# Side-chain replacements in a minibinder for Flaviflexus thioredoxin

Target, thioredoxin from Flaviflexus: MSSTTATARPSPRPGRDARQRSMPSPTLMHCEVLFFTAPWCDPCHQAAPIFSEVTRELGIAASIVDADLTPDLADRFGVESLPTVVVLCEGEVRDSLAGTRPKAELRSFLRRSIGAVHPPDGPGVAD

Starting binder: PLDFDEVRRELAEVEATGDDHKTTFFLRRLIARGMRAADAMDDPAERRAELEEVLDIVLEAKAGLNPKWKAIVQERVDELLAALQ

Structure prediction before any mutation:
């Protein structure tokens, strides 16, 4: 049944989808950041708040991955020690950073790895 | 099924680092990989052989770890042993 939802209601989508395309910023860069950890990993406990702070500063959504629960992902992305940060773009490893790192090093790593896909447009480029 | 020749080569490289953390992580992942590989097999004898080979490798490597790391590996060995019952 072809359903043209042309109900005359006070709907925010009256004619076409054009005006309602202003969505919250989706992950259009197609990159994601994975933080591999495990409960038995003492260095991971110390690294987690630093990682959270840096990703928050940079506006990066990061997924926390328990390597005990997802060994396939650790193997697939070549994660040999914990903690490890993996940057995936379009489902493929763009870069990774193993070990506990100073905050500045982690920040620089993430900016280089993700900033390379975020084209600079001079001053005035929004988030 | 796992390629146990490759597993042994990878383990030797990890052990050469002298880092008990890396060895522990490798062994815990190896157990999980082995259990998944065995679960995909239809033949119970093949499943058991796969898990027994994983167990042999893990027990040998675990013996060289410091006690803290032995305990962490042993936690997952116990899961493997339960699967072998």
């Amino acid at each position: 049944m072809s359903s043209t939802t042309a109900t005359a209601r006070p709907s925010p989508r009256p004619g076409r989808d054009a005006r309602q395309r202003s969505m919250p910023s989706p992950t259009l860069m197609h990159c994601e950041v994975l933080f591999f950890t495990a409960p038995w990993c003492d260095p991971c406990h110390q690294a987690a708040p630093i990682f959270s702070e840096v990703t928050r500063e940079l506006g990066i959504a990061a997924s926390i991955v328990d390597a005990d629960l997802t060994p396939d992902l650790a193997d697939r992305f070549g994660v040999e020690s914990l903690p490890t940060v993996v940057v995936l773009c379009e489902g493929e490893v763009r870069d990774s950073l193993a070990g506990t790192r100073p905050k500045a090093e982690l920040r620089s790593f993430l900016r280089r790895s993700i900033g390379a896909v975020h084209p600079p447009d001079g001053p005035g480029v929004a988030d | 099924p796992l390629d146990f020749d490759e597993v042994r080569r990878e383990l030797a490289e990890v052990e050469a680092t002298g880092d008990d953390h890396k060895t522990t992580f490798f062994l815990r992942r190896l157990i999980a990989r082995g259990m998944r590989a065995a679960d995909a097999m239809d033949d119970p004898a093949e499943r058991r052989a796969e898990l027994e080979e994983v167990l042999d490798i893990v027990l040998e490597a675990k013996a060289g770890l410091n006690p803290k790391w032995k305990a962490i590996v042993q936690e997952r060995v116990d899961e493997l042993l339960a699967a072998l019952q």

All structures and binding effects described here come from calculation, not from experiment.

## F25→D and I72→L

Q: The starting binder is the current lead. How does it respond to F25→D in helix 2 and I72→L in helix 4?

A: The pair is predicted to be very harmful, leaving no reliable binding pose. In the lead, binder F25 lies against target W40, A67 and the V79–L82 loop, while binder I72 also touches W40. Putting a charged aspartate on this largely nonpolar patch probably costs more than reshaping residue 72, though the effects are not separated.

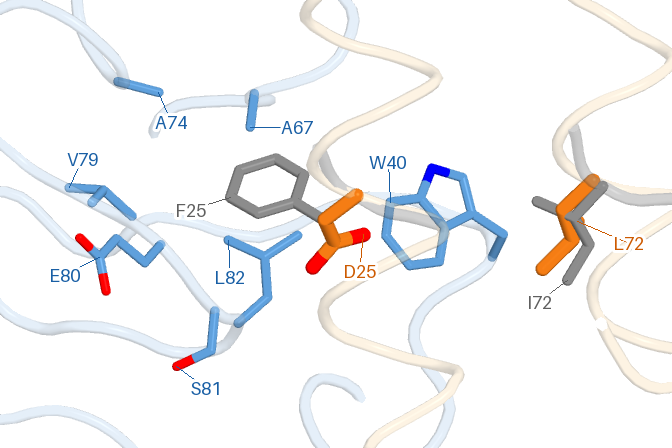
F25→D and I72→L overlaid on the lead's pose near target W40, A67 and V79–L82, with old side chains gray, new ones orange and target residues blue. The close-ups each come from a single predicted structure, whose polar contacts are dashed; a bond that most other predictions lack is treated as absent in the text.

## K22→S and R28→Q

Q: What happens with neutral residues at two positions in helix 2?

A: The calculation strongly disfavors the variant and cannot place it confidently. Binder K22 normally rests on target S81, and binder R28 lies against target W40 while forming a salt bridge with target D68. Serine has little reach and glutamine has no charge, so either loss could matter.

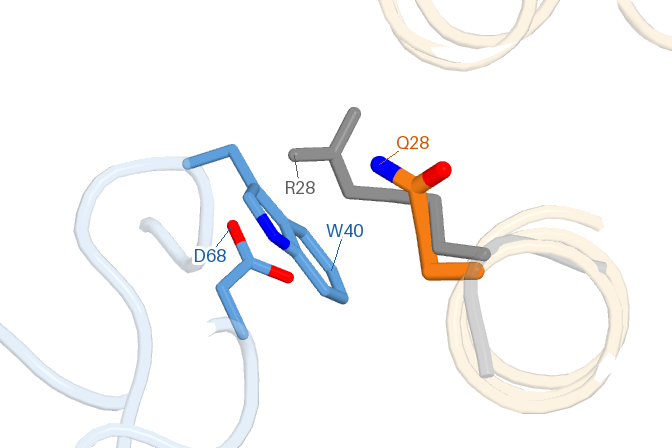
R28→Q overlaid on the lead's pose beside target W40 and D68.

## H21→Y and F25→M

Q: Can helix 2 take tyrosine at 21 and methionine at 25?

A: Together they are predicted to do serious harm, and no dependable pose emerges. In the lead, binder H21 touches target L82 and hydrogen-bonds to its backbone, a bond the longer tyrosine may be unable to reproduce. Methionine keeps position 25 nonpolar but lacks a flat ring.

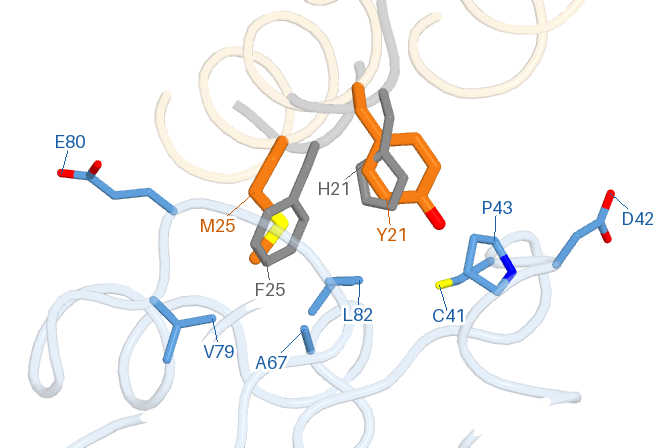
F25→M and H21→Y near target C41, A67, V79, E80 and L82.

## F25→W and R29→K

Q: How do a larger ring and a different positive side chain fare in helix 2?

A: This variant is disfavored by the calculation. Binder W25 keeps the phenylalanine's partners and adds target A74. Binder K29, like the arginine, touches target P71 and pairs with target D75. The contacts do not explain the decline, and reaching an extra residue is no guarantee of improvement.

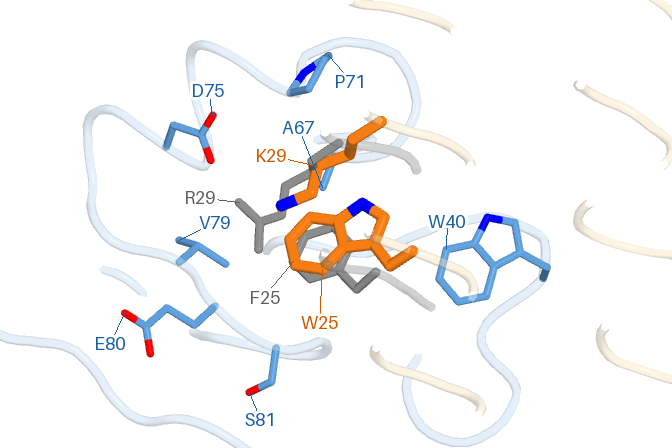
F25→W and R29→K among target W40, A67, P71, D75 and V79–S81.

## R28→Y and R29→Y

Q: What if the neighboring arginines of helix 2 both become tyrosine?

A: The predicted harm is large, and the binder's placement becomes uncertain. Tyrosine could in principle stack on target W40 or P71, but it cannot form the arginines' salt bridges with target D68 and D75. Positive charge seems to matter at one or both of these binder positions.

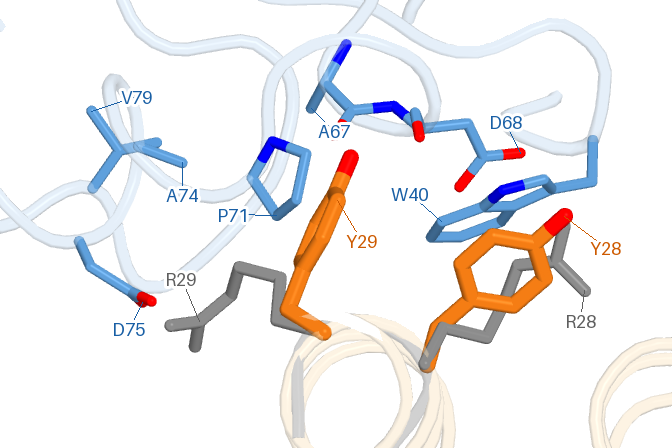
R28→Y and R29→Y overlaid on the lead's pose near target W40, D68, P71 and D75.

## R36→E and W69→I

Q: What follows from reversing a charge in helix 2 and removing a ring from helix 4?

A: The combination is predicted to be harmful. Binder R36 touches target P71 and pairs with target D72, whereas E36 brings a like charge near that aspartate. Binder I69 loses the tryptophan's contact with target W40. Binder T24 now meets W40, but binder H21 releases target L82 and binder R29 leaves P71. Repulsion and lost packing may both contribute.

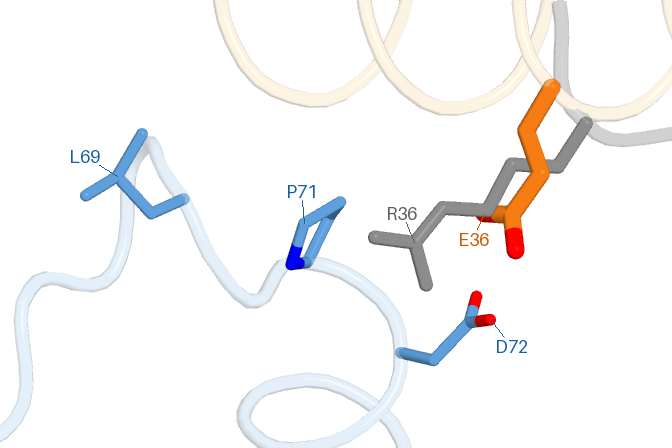
R36→E beside target L69, P71 and D72.

## R28→K and K68→V

Q: Is lysine at 28 in helix 2 tolerated alongside valine at 68 in helix 4?

A: The calculation weighs heavily against this pair and finds no convincing pose. Binder K68 only grazes target D42 in the lead. Suspicion therefore falls more on position 28, where lysine keeps the charge but lacks arginine's flat guanidinium group, which suits both target W40 and D68.

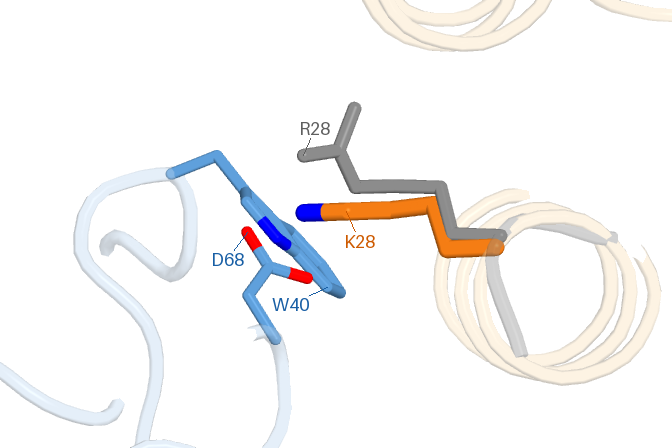
R28→K overlaid on the lead's pose next to target W40 and D68.

## F25→L and A32→E

Q: How does helix 2 fare with leucine at 25 and glutamate at 32?

A: These replacements are strongly disfavored, with no trustworthy modelled pose. Leucine may cover less of the patch around target W40 and V79 than phenylalanine does. Binder A32 sits against target P71, so glutamate there would also bring negative charge toward an already acidic helix.

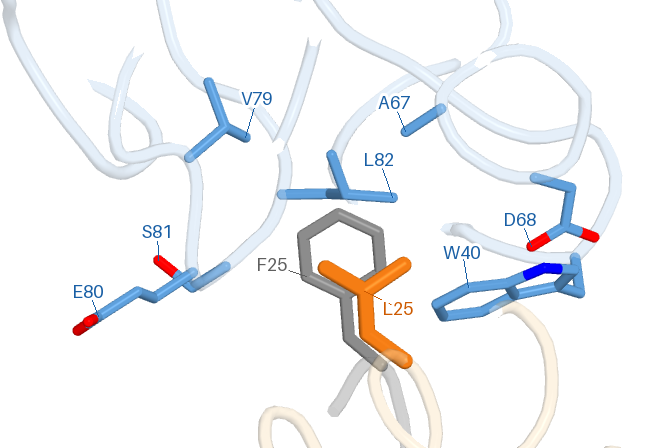
F25→L among target W40, A67, D68 and V79–L82.

## K22→R and R33→K

Q: What does exchanging lysine and arginine at these helix 2 positions do?

A: The exchange is predicted to be helpful, and the variant becomes the current lead. Binder R22 forms a salt bridge with target E80, where the lysine only rests on target S81. Binder K33 keeps the salt bridge to target D75 and adds packing against it and target P71. Either gain could account for the result.

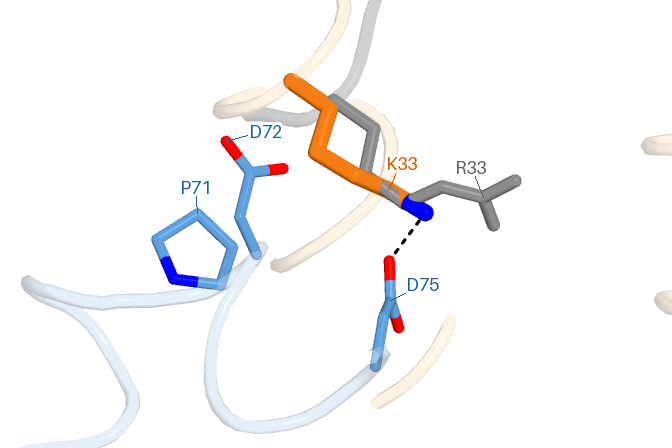
R33→K beside target P71, D72 and D75.

## R28→K and A32→I

Q: With R22 and K33 in place, how do lysine at 28 and isoleucine at 32 compare?

A: They are strongly disfavored by the calculation. Binder K28 still touches target W40 and pairs with target D68, and binder I32 still meets target P71. Only the packing of binder R76 on D68 disappears, which hardly explains so large a decline.

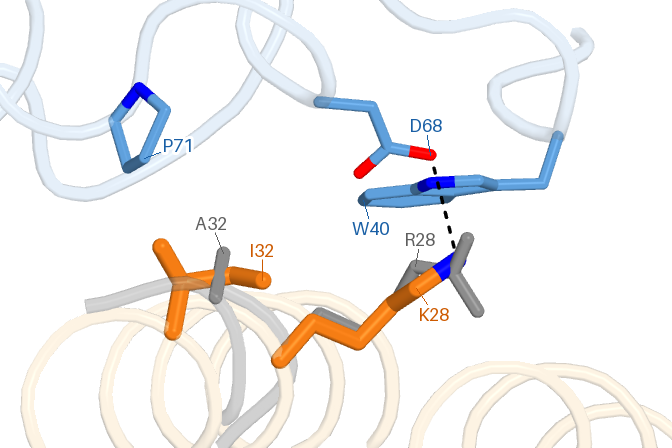
R28→K and A32→I against target W40, D68 and P71.

## F25→G

Q: What happens when the side chain at 25 is removed and nothing else changes?

A: This replacement alone is predicted to be very harmful, and the pose is no longer credible. Glycine offers nothing to target W40, A67 or the V79–L82 loop, and may also destabilize binder helix 2. Here the result belongs to position 25 itself.

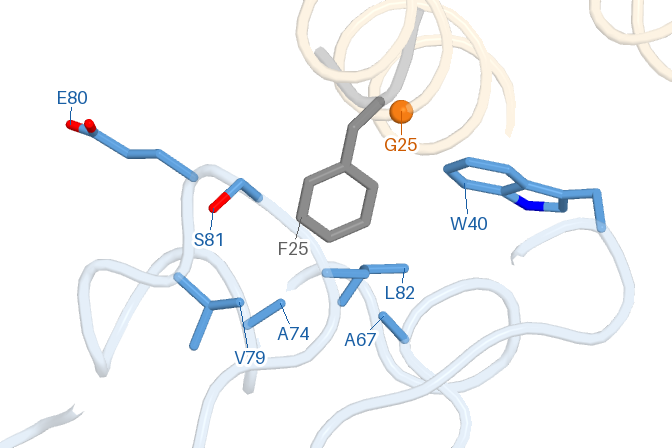
F25→G near target W40, A67, A74 and V79–L82.

## R28→K and K33→L

Q: How does lysine at 28 fare when paired with leucine at 33?

A: The calculation strongly disfavors the pair and settles on no clear pose. Leucine cannot keep binder K33's salt bridge to target D75. Every variant with R28→K has fared much worse, suggesting that target W40 and D68 prefer arginine, although each carries another replacement too.

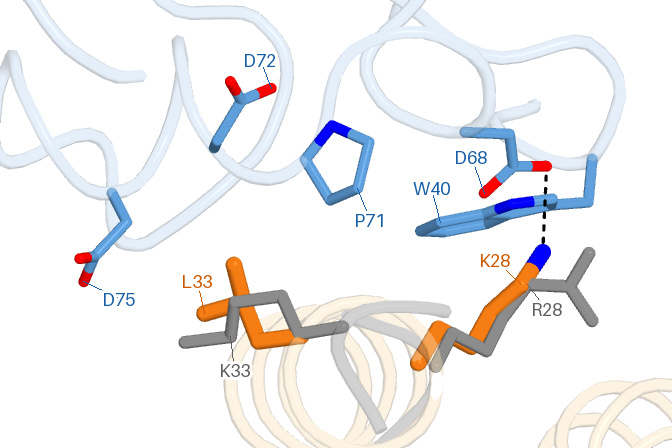
K33→L and R28→K near target W40, D68, P71, D72 and D75.

## H21→T and K68→D

Q: What is the effect of threonine in helix 2 together with aspartate in helix 4?

A: Substantial harm is predicted. In the current lead, binder H21 touches target W40, S81 and L82 and hydrogen-bonds to the L82 backbone. Threonine, apparently too short, only brushes W40. Binder T24 gains contact with W40, but binder R22 loses target E80 and binder R29 leaves target P71. Binder residue 68 has no lasting contact before or after.

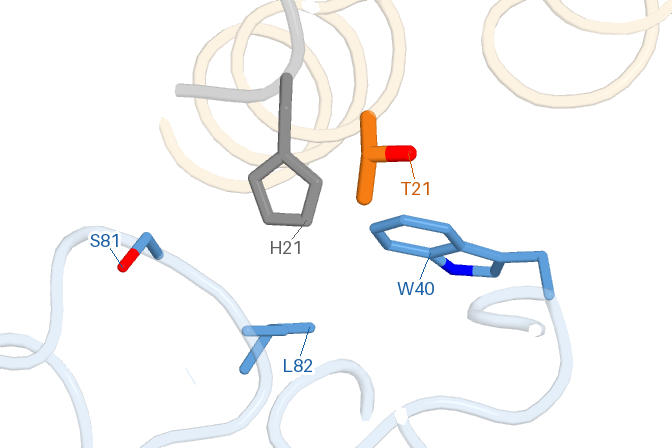
H21→T beside target W40, S81 and L82.

## F25→H and I72→P

Q: What comes of histidine at 25 in helix 2 with proline at 72 in helix 4?

A: The variant is predicted to be very harmful, and its position on the target is unresolved. Histidine keeps a ring at 25, but a smaller, more polar one that probably suits target W40, A67 and V79 less well. Proline replaces an isoleucine that touches W40 and may also kink binder helix 4.

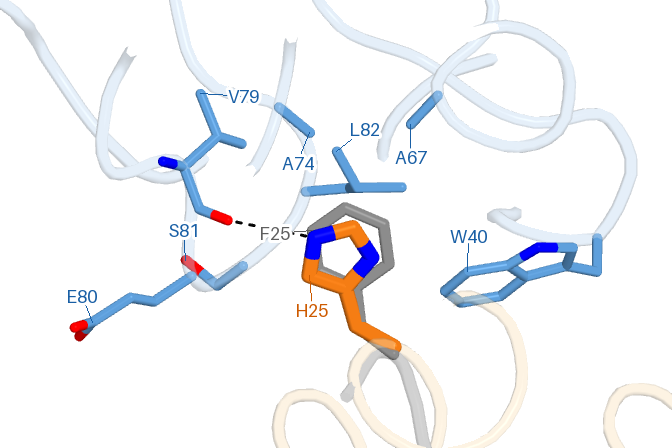
F25→H near target W40, A67, A74 and V79–L82.

## H21→Q and M35→I

Q: How does helix 2 respond to glutamine at 21 and isoleucine at 35?

A: The calculation favors this variant, and both replacements enter the current lead. Binder Q21 no longer touches target S81 but keeps target W40, L82 and the backbone hydrogen bond. Its flexible amide may suit that bond better than a ring does. Binder residue 35 makes no persistent target contact in either form, so the contacts leave the source of the gain unclear.

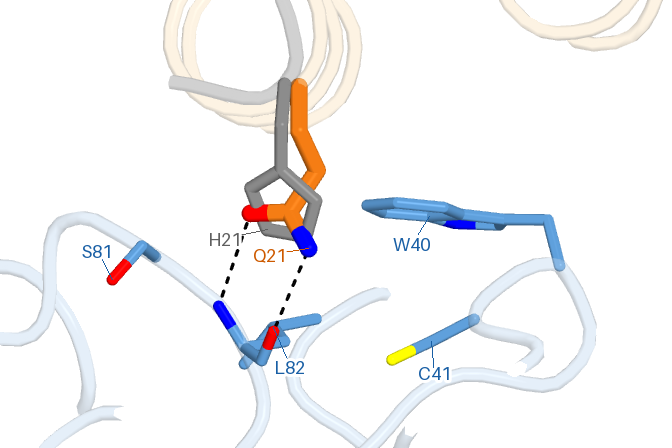
H21→Q beside target W40, C41, S81 and L82.

## K33→Y

Q: What does tyrosine do in place of the lysine at 33 in helix 2?

A: It is predicted to be helpful and joins the current lead. Binder K33 touches target D75 and forms a salt bridge with it. Y33 gives up that charge pair but lies against target P71 and D75, and hydrogen-bonds to the P71 backbone and to target D72 and D75. This fuller fit appears to outweigh both the lost salt bridge and binder F25's lost contact with target S81.

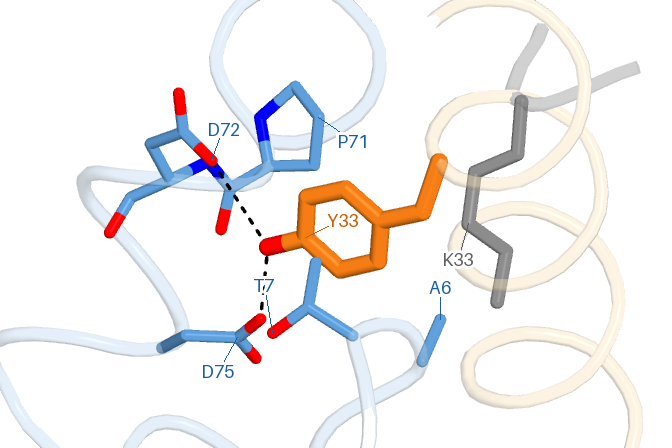
K33→Y beside target P71, D72 and D75, with A6 and T7 also shown.

## Y33→R and E60→R

Q: How does arginine fare at both 33 in helix 2 and 60 in helix 3?

A: The pair is disfavored by the calculation. Binder R33 only skims target D75, losing the tyrosine's packing and hydrogen bonds around target P71, D72 and D75. Binder residue 60 has no stable target contact either way, so position 33 is the likelier cause.

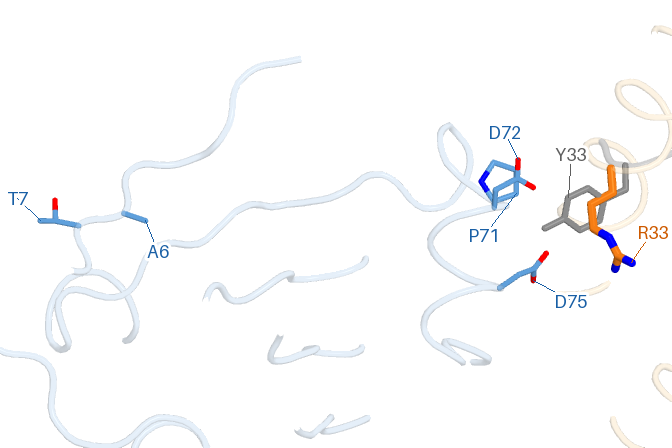
Y33→R near target P71, D72 and D75, with A6 and T7 also shown.

## R29→A and L30→F

Q: What results from alanine at 29 and phenylalanine at 30 in helix 2?

A: Severe harm is predicted, and the binder shifts on the target. Binder A29 loses the arginine's salt bridge with target D75 and hardly reaches target P71. Binder F25 regains target S81, but binder R22 parts from target E80. Neither residue at 30 keeps contact with the target, so losing R29 is the more plausible cause, though the bulkier F30 could disturb the binder's own packing.

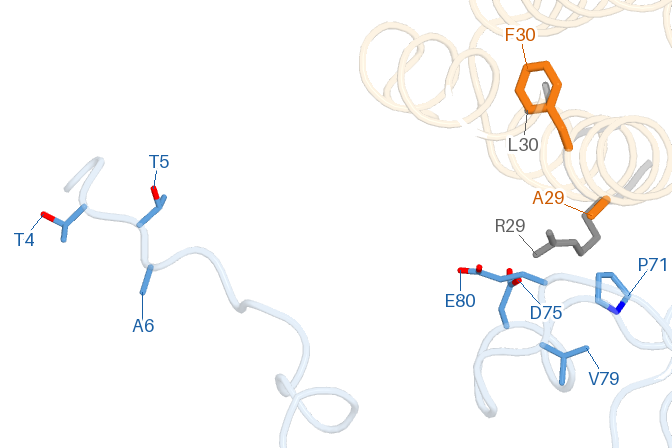
R29→A and L30→F near target P71, D75, V79 and E80, with T4–A6 also shown.

## What this target wants from a binder

The best design carries H21→Q, K22→R, R33→Y and M35→I. The calculation favors it by a wide margin over the starting binder and models its interface confidently.

Final binder: PLDFDEVRRELAEVEATGDDQRTTFFLRRLIAYGIRAADAMDDPAERRAELEEVLDIVLEAKAGLNPKWKAIVQERVDELLAALQ

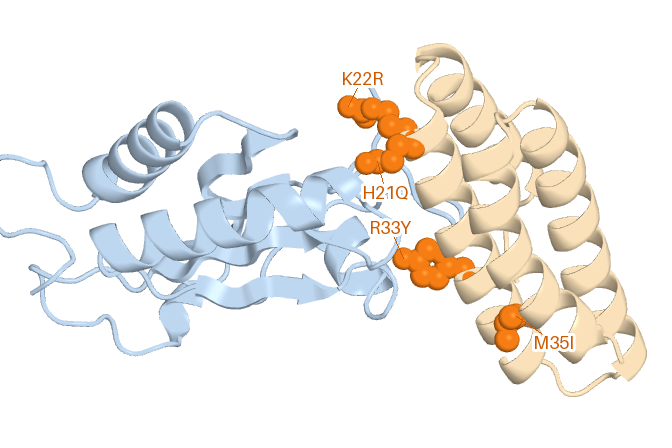
The final complex, with the target pale blue, the binder pale orange and the side chains that differ from the start as orange spheres.

The predictions favor an interface carried by binder helix 2, with phenylalanine at 25 on the patch formed by target W40, A67, V79, E80 and L82. Every variant that changes this residue fares worse, though only glycine is tried alone. Nearby, position 21 appears to need a side chain that can hydrogen-bond to the backbone of target L82, as glutamine and histidine do.

Around that patch, the predictions favor positive side chains facing acidic ones: binder R22 with target E80, R28 with D68, R29 with D75 and R36 with D72. Position 33 is the exception, where tyrosine is preferred, apparently because it combines packing with hydrogen bonds around target P71, D72 and D75. Helix 4 lends support, with binder W69 and I72 on target W40, binder R76 on target D68 and binder K68 paired with target D42.

The calculation disfavors variants that replace binder R28, even with lysine, replace R29, enlarge A32, or bring negative charge toward the target's acidic helix. These all come as paired replacements, so the share of any one remains an inference.